Minibinder design against a VOC family protein

The target was a protein of the vicinal oxygen chelate (VOC) family. Its binding site lay mostly on beta strands, where hydrophobic side chains sat beside charged and polar ones, with loops at the edges.

Target sequence: MTAPAPAPAPARVSFAALNIDCTDADALAGFWGKALGRPVSPGKVAGDTAVDTAGPESGPRMIFHTVPEVDTATNGFRPVLVTEYYADELDRLTGLGAKPVDEVSLPELRWTTLTDPAGNEFDLVTLLQV

Starting binder, a helical design of 92 residues: QSFEEQFEQEISQALKEVDSPEDRAFAFVNAYQAVRKKNGVDSAEQRAELRKVFRKVYKKFARERGLDVSEFEAAEDEEDEEERRRRRRRRN

Structure prediction before any mutation:
């Protein structure tokens, strides 16, 4: 048996969820649930519907948010990344060209909303011990 | 409907079936973003007001869950005092 060679240090974020704005969350989650063969459940926030993840190979949760109007300047997608190395990863992402636009710090979690170099929003989240 | 009422509604509903710290964290993130988007909050001034109201509502739910928020409140007070010092320096 041979041990595999060490890979380059991977990014220390995980792609935990994809938030999707739409005008009818139930209908769109229904389509994607059938397309992916994944269960659909009510979301935690009013007007949301989720396509649950069936495991690592099926990808992140998809959370569809009903909004009155989808912003056509973006594709309406918002990735959620989770990390245990929040300060370092925030620095690394901004060094790659992301721009922080909002930050919320609470006892249980922190997150920063960033835009990628094309202006698409995503969240970087860390859970905190309480 | 005020920001406060909107947050209370979104957070209360979101927490009904939360089983893990990760689900709770996502519930707070999603409630914040939902209210921001519904109200078209974009400017730095609007975001600062939204955060202030969100933190107020968060503390209510945190206390109901038995969480001690005293260190969080102390940090908020230090930020407020530093901002007042910056404003005095600019005026002088």
């Amino acid at each position: 048996m041979t041990a595999p060679a060490p890979a380059p240090a991977p990014a220390r974020v995980s792609f935990a969820a994809l938030n999707i704005d739409c005008t009818d969350a139930d209908a769109l989650a229904g389509f994607w649930g059938k397309a992916l063969g994944r269960p659909v459940s009510p979301g935690k926030v009013a007007g949301d519907t989720a396509v649950d993840t069936a495991g690592p190979e099926s990808g992140p949760r998809m959370i569809f948010h009903t909004v009155p109007e989808v912003d056509t300047a973006t594709n309406g997608f918002r990735p959620v990344l989770v990390t245990e190395y929040y300060a370092d990863e925030l620095d690394r992402l901004t060094g790659l060209g992301a721009k922080p636009v909002d930050e919320v710090s609470l006892p249980e979690l922190r997150w920063t909303t960033l835009t990628d170099p094309a202006g698409n929003e995503f969240d970087l989240v860390t859970l905190l011990q309480v | 409907q005020s920001f406060e009422e909107q947050f209370e509604q979104e957070i209360s509903q979101a927490l009904k079936e939360v089983d893990s710290p990760e689900d709770r964290a996502f519930a707070f993130v999603n409630a914040y973003q939902a209210v921001r988007k519904k109200n078209g909050v974009d400017s730095a001034e609007q975001r600062a007001e939204l955060r202030k109201v969100f933190r107020k509502v968060y503390k209510k739910f945190a206390r109901e869950r038995g969480l001690d928020v005293s260190e969080f409140e102390a940090a908020e007070d230090e930020e407020d005092e530093e901002e007042r010092r910056r404003r005095r320096r600019r005026r002088n």

At the start, the binder's second and third helices lay across the site, while its first helix reached the target's K44 loop. All structures and outcomes here came from a prediction model, and no binding was measured. Each trial mutated the binder and was compared with the reference, meaning the best design up to that point.

Trial 1. Against the reference, Q33K likely lost on binding by a wide margin. Binder Q33, in helix 2, had packed against target R78 and hydrogen bonded to T113 and D123. Lysine kept the bond to T113, formed a salt bridge with D123 and touched W111, but it also put a positive charge near R78. The binder shifted, and its Y32 came away from target W111. A neutral amide probably suited this mix of charges better. The starting design remained the reference.

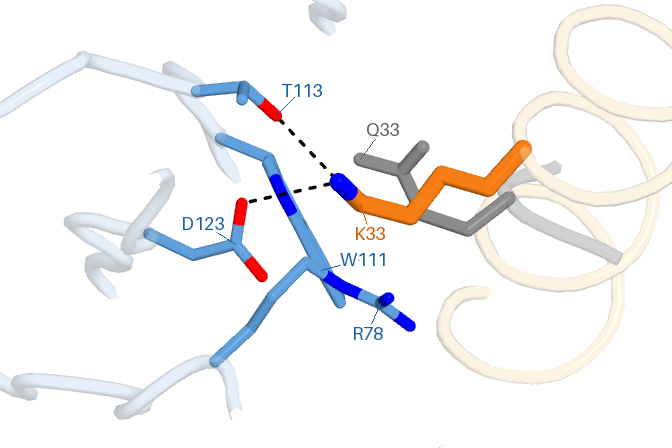
Q33K with target R78, W111, T113 and D123, showing the old side chain in gray, the new one in orange and target residues in blue. Only one of the repeated predictions is pictured each time, with dashes for its possible hydrogen bonds; some don't hold up in repeat predictions, and the text doesn't count them.

Trial 2. The mutations were Q13W+E17Y+A27G+F28L, and the predicted verdict was neutral for binding. Binder Q13 had rested on target A46, which tryptophan only grazed, and Y17 lacked the backbone hydrogen bond that E17 had made to target K44. Position 27 stayed at the fringe of the interface. In helix 2, L28 settled against target L106, E108 and L109, closer packing than F28 had made. Gains and losses may have cancelled, and none of these mutations was carried forward from this trial.

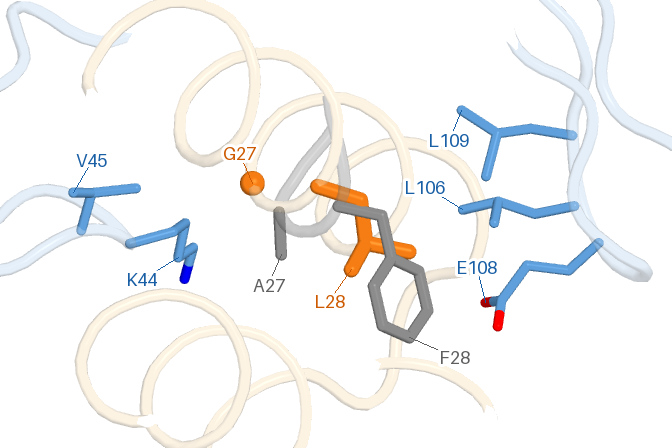
F28L and A27G with target K44, V45, L106, E108 and L109.

Trial 3. The K37H variant was predicted to bind about as tightly as the reference. Binder K37, in helix 2, had formed a salt bridge with target D21 while lying near the like charge of R78. Histidine gave up the bridge but packed against R78 and hydrogen bonded to it. Losing an attraction along with a repulsion plausibly made an even trade, and lysine stayed.

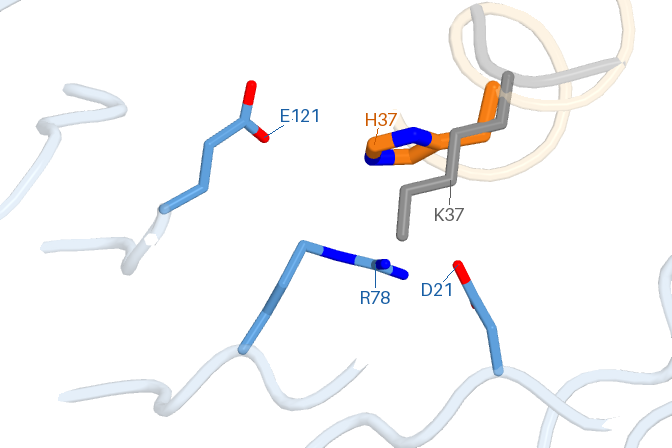
K37H with target D21, R78 and E121.

Trial 4. With E10A, predicted binding held. Binder E10, in helix 1, had only brushed target V45 and A46, and alanine made no lasting contact. The glutamate apparently contributed little to the interface. The reference was unchanged.

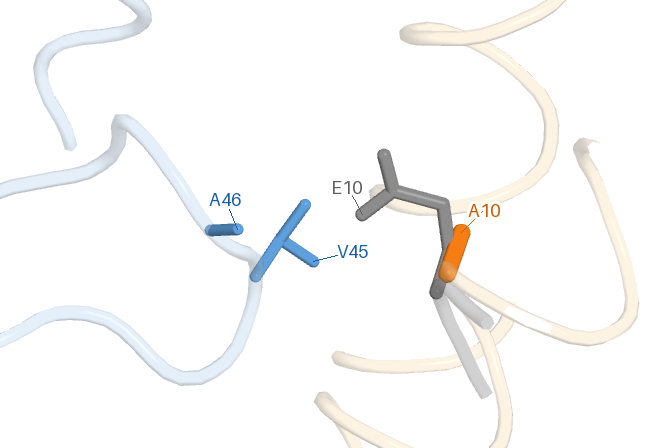
E10A with target V45 and A46.

Trial 5. Against the reference, Q13A+A14H+F26V+R55Y likely won on binding. In helix 3, binder R55 had hardly reached the target, whereas tyrosine packed on V104 and L106, a hydrophobic surface well suited to an aromatic ring. In helix 2, F26 had lain on target A16 and V82. The smaller valine made only glancing contact, while binder E22 moved onto target V82 and binder V29 onto D123 and V125. In helix 1, A13 and H14 only skimmed target K44 and V45, without the earlier packing or the backbone hydrogen bond from position 14. The new ring and the resettling of helix 2 may both have helped, but no mutation was tested alone. All four were carried into the new reference.

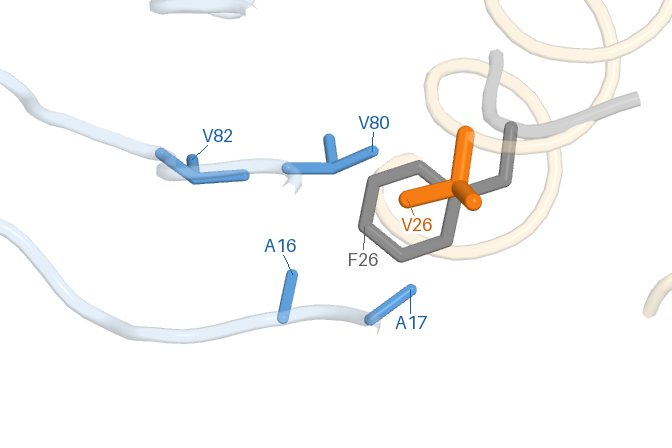
F26V with target A16, A17, V80 and V82.

Trial 6. The change was F72Y, and it was predicted to be neutral for binding. Binder F72, in helix 4, had packed on target L106 and P107. Tyrosine kept only P107, and binder Y55 lost its contact with target V104. The added hydroxyl brought no new hydrogen bond, so it seemed to be tolerated without being useful. Phenylalanine was retained.

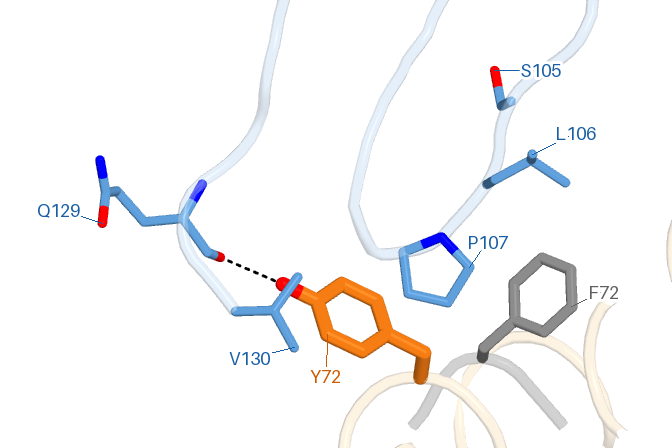
F72Y with target S105, L106, P107, Q129 and V130.

Trial 7. The A27G variant was predicted to bind more tightly than the reference. Neither alanine nor glycine at this helix 2 position made steady contact with the target. Elsewhere, binder V29 lost its packing on target V125, and binder L67 lost its packing on target V130. The contacts did not explain the gain. A27G had also been part of the tie in trial 2, so its benefit may depend on the surrounding sequence. It was carried forward, and this design became the reference.

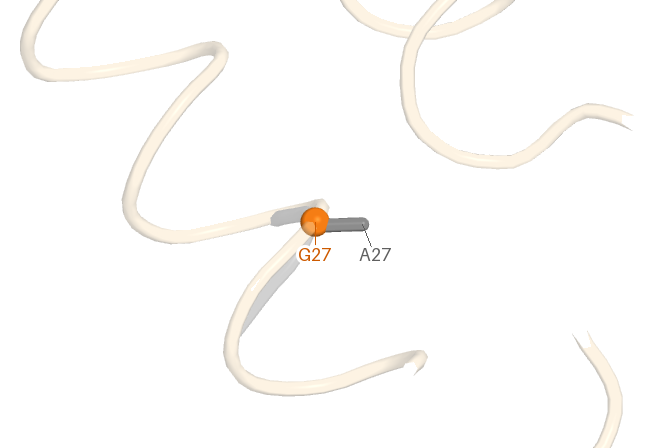
A27G, with no target residue near enough to be drawn.

Trial 8. With H14W, binding was expected to stay about level. Binder H14, in helix 1, packed on target K44 in the current reference, and tryptophan extended that contact to V45. The larger ring found room along this loop, but extra coverage at the edge of the site was apparently worth little. Histidine stayed.

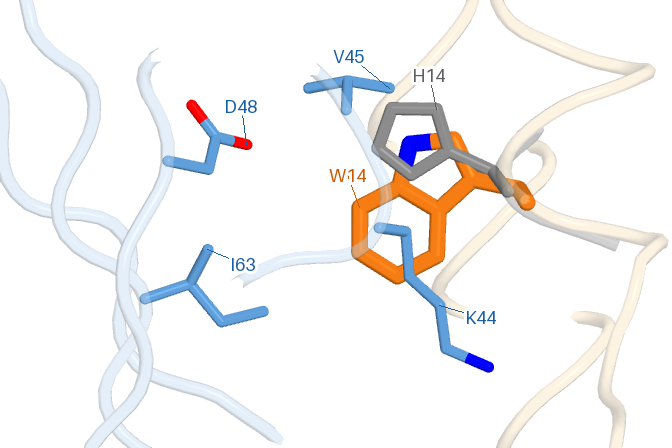
H14W with target K44, V45, D48 and I63.

Trial 9. Against the reference, V29F likely lost heavily on binding. Binder V29 sat in the middle of helix 2, against target W111 and D123. Phenylalanine touched the same residues, but the binder moved on the target. Binder E22 left target A16 and V82, and the backbone hydrogen bond between binder K16 and target K44 broke, while helix 1 picked up other contacts. The ring was probably too bulky to let helix 2 sit as before. V29F was not kept.

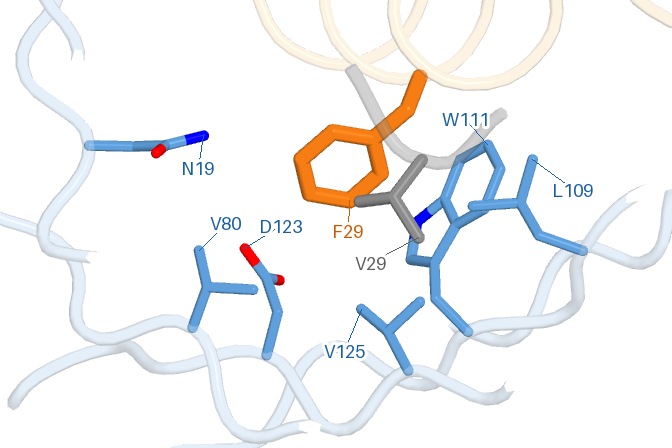
V29F with target N19, V80, L109, W111, D123 and V125.

Trial 10. The mutation was E22F, and the predicted verdict was destabilizing for binding. Binder E22, near the start of helix 2, had packed on target A16 and V82, and phenylalanine did the same. An aromatic ring might seem the better partner for these hydrophobic residues, but it gained no new contact, and the contacts left the loss unexplained. Glutamate was retained.

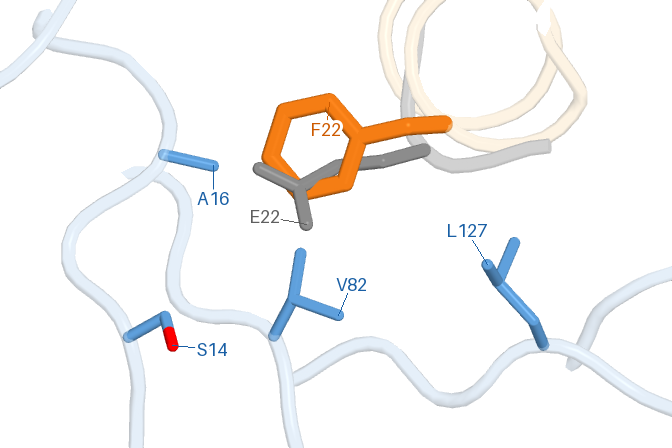
E22F with target S14, A16, V82 and L127.

Trial 11. The V29A variant was predicted to bind far less tightly than the reference. Alanine still touched target W111 but no longer reached D123 as valine had, and binder E22 slipped off target A16. Taken with V29F, this suggested a space of closely defined size, which alanine underfilled and phenylalanine overfilled. Valine stayed.

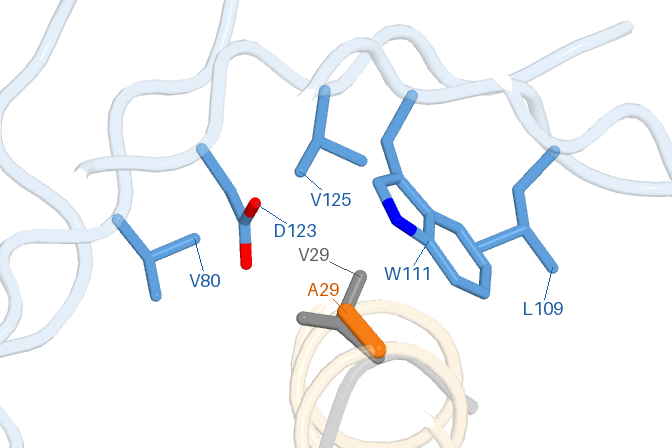
V29A with target V80, L109, W111, D123 and V125.

Trial 12. With A25N, predicted binding worsened sharply. Binder A25, a helical turn before V29, had packed on target L109. Asparagine kept that contact and added a hydrogen bond to the backbone of target T126. However, the contacts of binder K16 with target K44, binder E22 with target A16 and binder Y58 with target P107 were lost, and binder E10 came near the like charge of target D48. Fitting a larger, polar group into this hydrophobic spot probably cost more than the hydrogen bond returned. A25N was dropped.

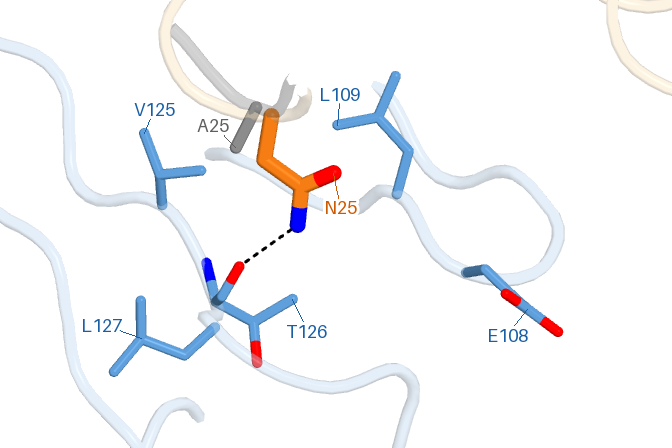
A25N with target E108, L109, V125, T126 and L127.

Trial 13. Against the current reference, K37H likely tied on binding. As in trial 3, histidine gave up the salt bridge to target D21 and eased the charge conflict with R78. It still packed on R78, but this time its hydrogen bond went to target E121, which lost its salt bridge with binder R47. Ties in both backgrounds suggested that this polar patch accepted either side chain. Lysine again stayed.

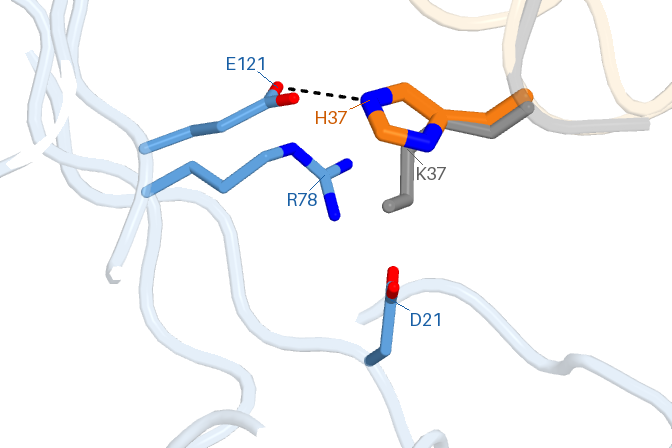
K37H with target D21, R78 and E121.

Trial 14. The change was D23E, with a neutral effect predicted for binding. Binder D23, early in helix 2, had only grazed target R61. The longer glutamate reached target K44 and formed a salt bridge. Such pairs often add little when exposed to water, which may have been the case beside this loop. The reference stood.

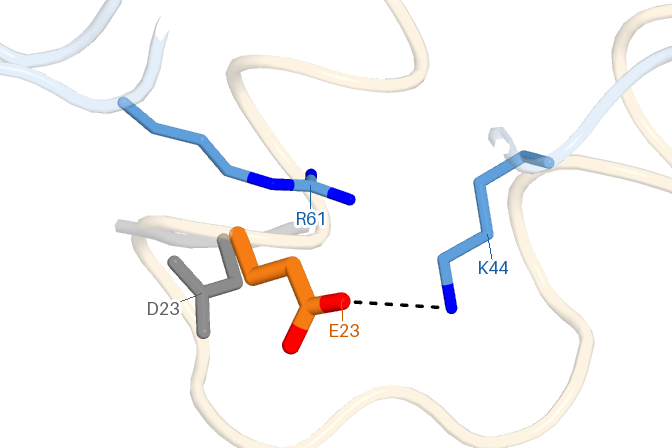
D23E with target K44 and R61.

Trial 15. The P21L variant was predicted to bind about as well as the reference. Binder P21, at the beginning of helix 2, had been in marginal contact with target L127, and leucine did no more. Binder H14 gained some packing on target V45, but the swap apparently changed little that mattered. Proline was retained.

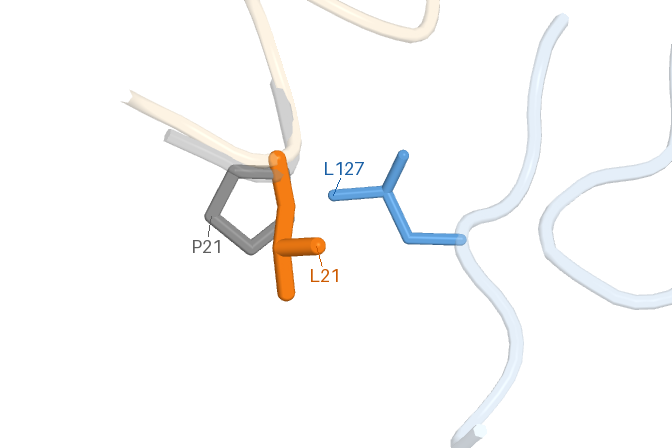
P21L with target L127.

Trial 16. With P21I, predicted binding held. Isoleucine packed on target L127, which proline and leucine had only brushed. Since all three fared alike, this hydrophobic contact at the rim probably had little influence. P21I was not adopted.

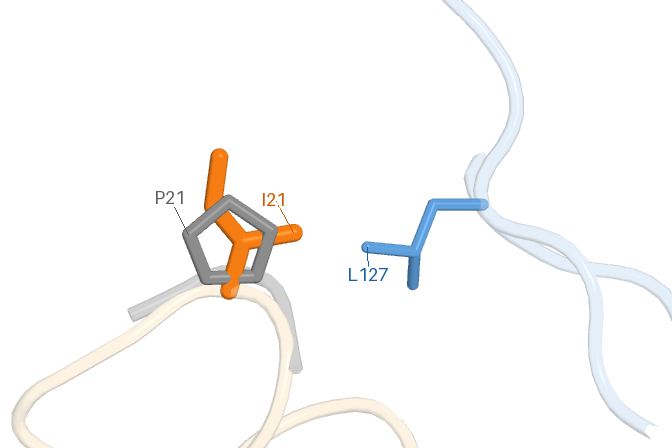
P21I with target L127.

The best design overall was the reference established in trial 7, which carried Q13A+A14H+F26V+A27G+R55Y. It was predicted to bind far better than the starting design, and its interface was modelled with confidence.

Final binder sequence: QSFEEQFEQEISAHLKEVDSPEDRAVGFVNAYQAVRKKNGVDSAEQRAELRKVFYKVYKKFARERGLDVSEFEAAEDEEDEEERRRRRRRRN

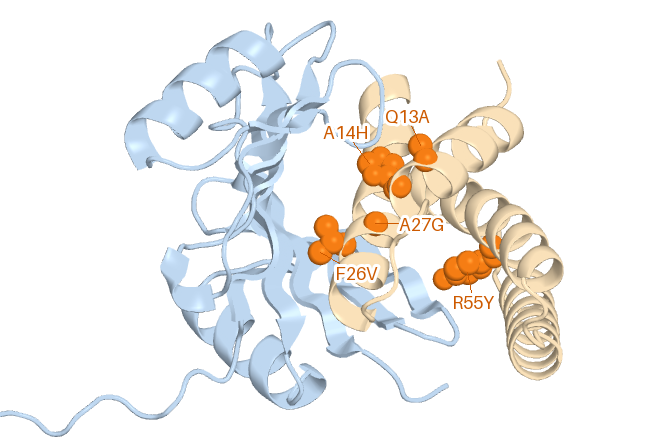
The whole final complex, with the target in pale blue, the binder in pale orange and side chains that differ from the start as orange spheres.

The predictions favored, above all, a close fit of binder helix 2 against the target's strands. That meant a small alanine at position 25 against target L109, a medium-sized valine at 29 against W111 and D123, and a neutral glutamine at 33 hydrogen bonding to T113 and D123. Glutamate was preferred to phenylalanine at 22, and glycine to alanine at 27, for reasons the contacts did not reveal.

The favored design also covered the target's hydrophobic stretch of V104, L106, P107, L109 and W111 with aromatic binder residues: F28, Y32, F54, Y55, Y58 and F72. Around these, binder R24, R36, R47 and R51 formed salt bridges with the target's acidic E108, E121 and D102. Most of these positions were never varied alone, so their individual worth remained uncertain.

Binder positions 10, 14, 21, 23, 37 and 72 tolerated the substitutions tried, and extra contacts at the rim brought no predicted gain. The predictions argued against a much larger or smaller side chain at 29, a larger polar one at 25, an aromatic ring at 22, and a positive charge at 33 beside target R78.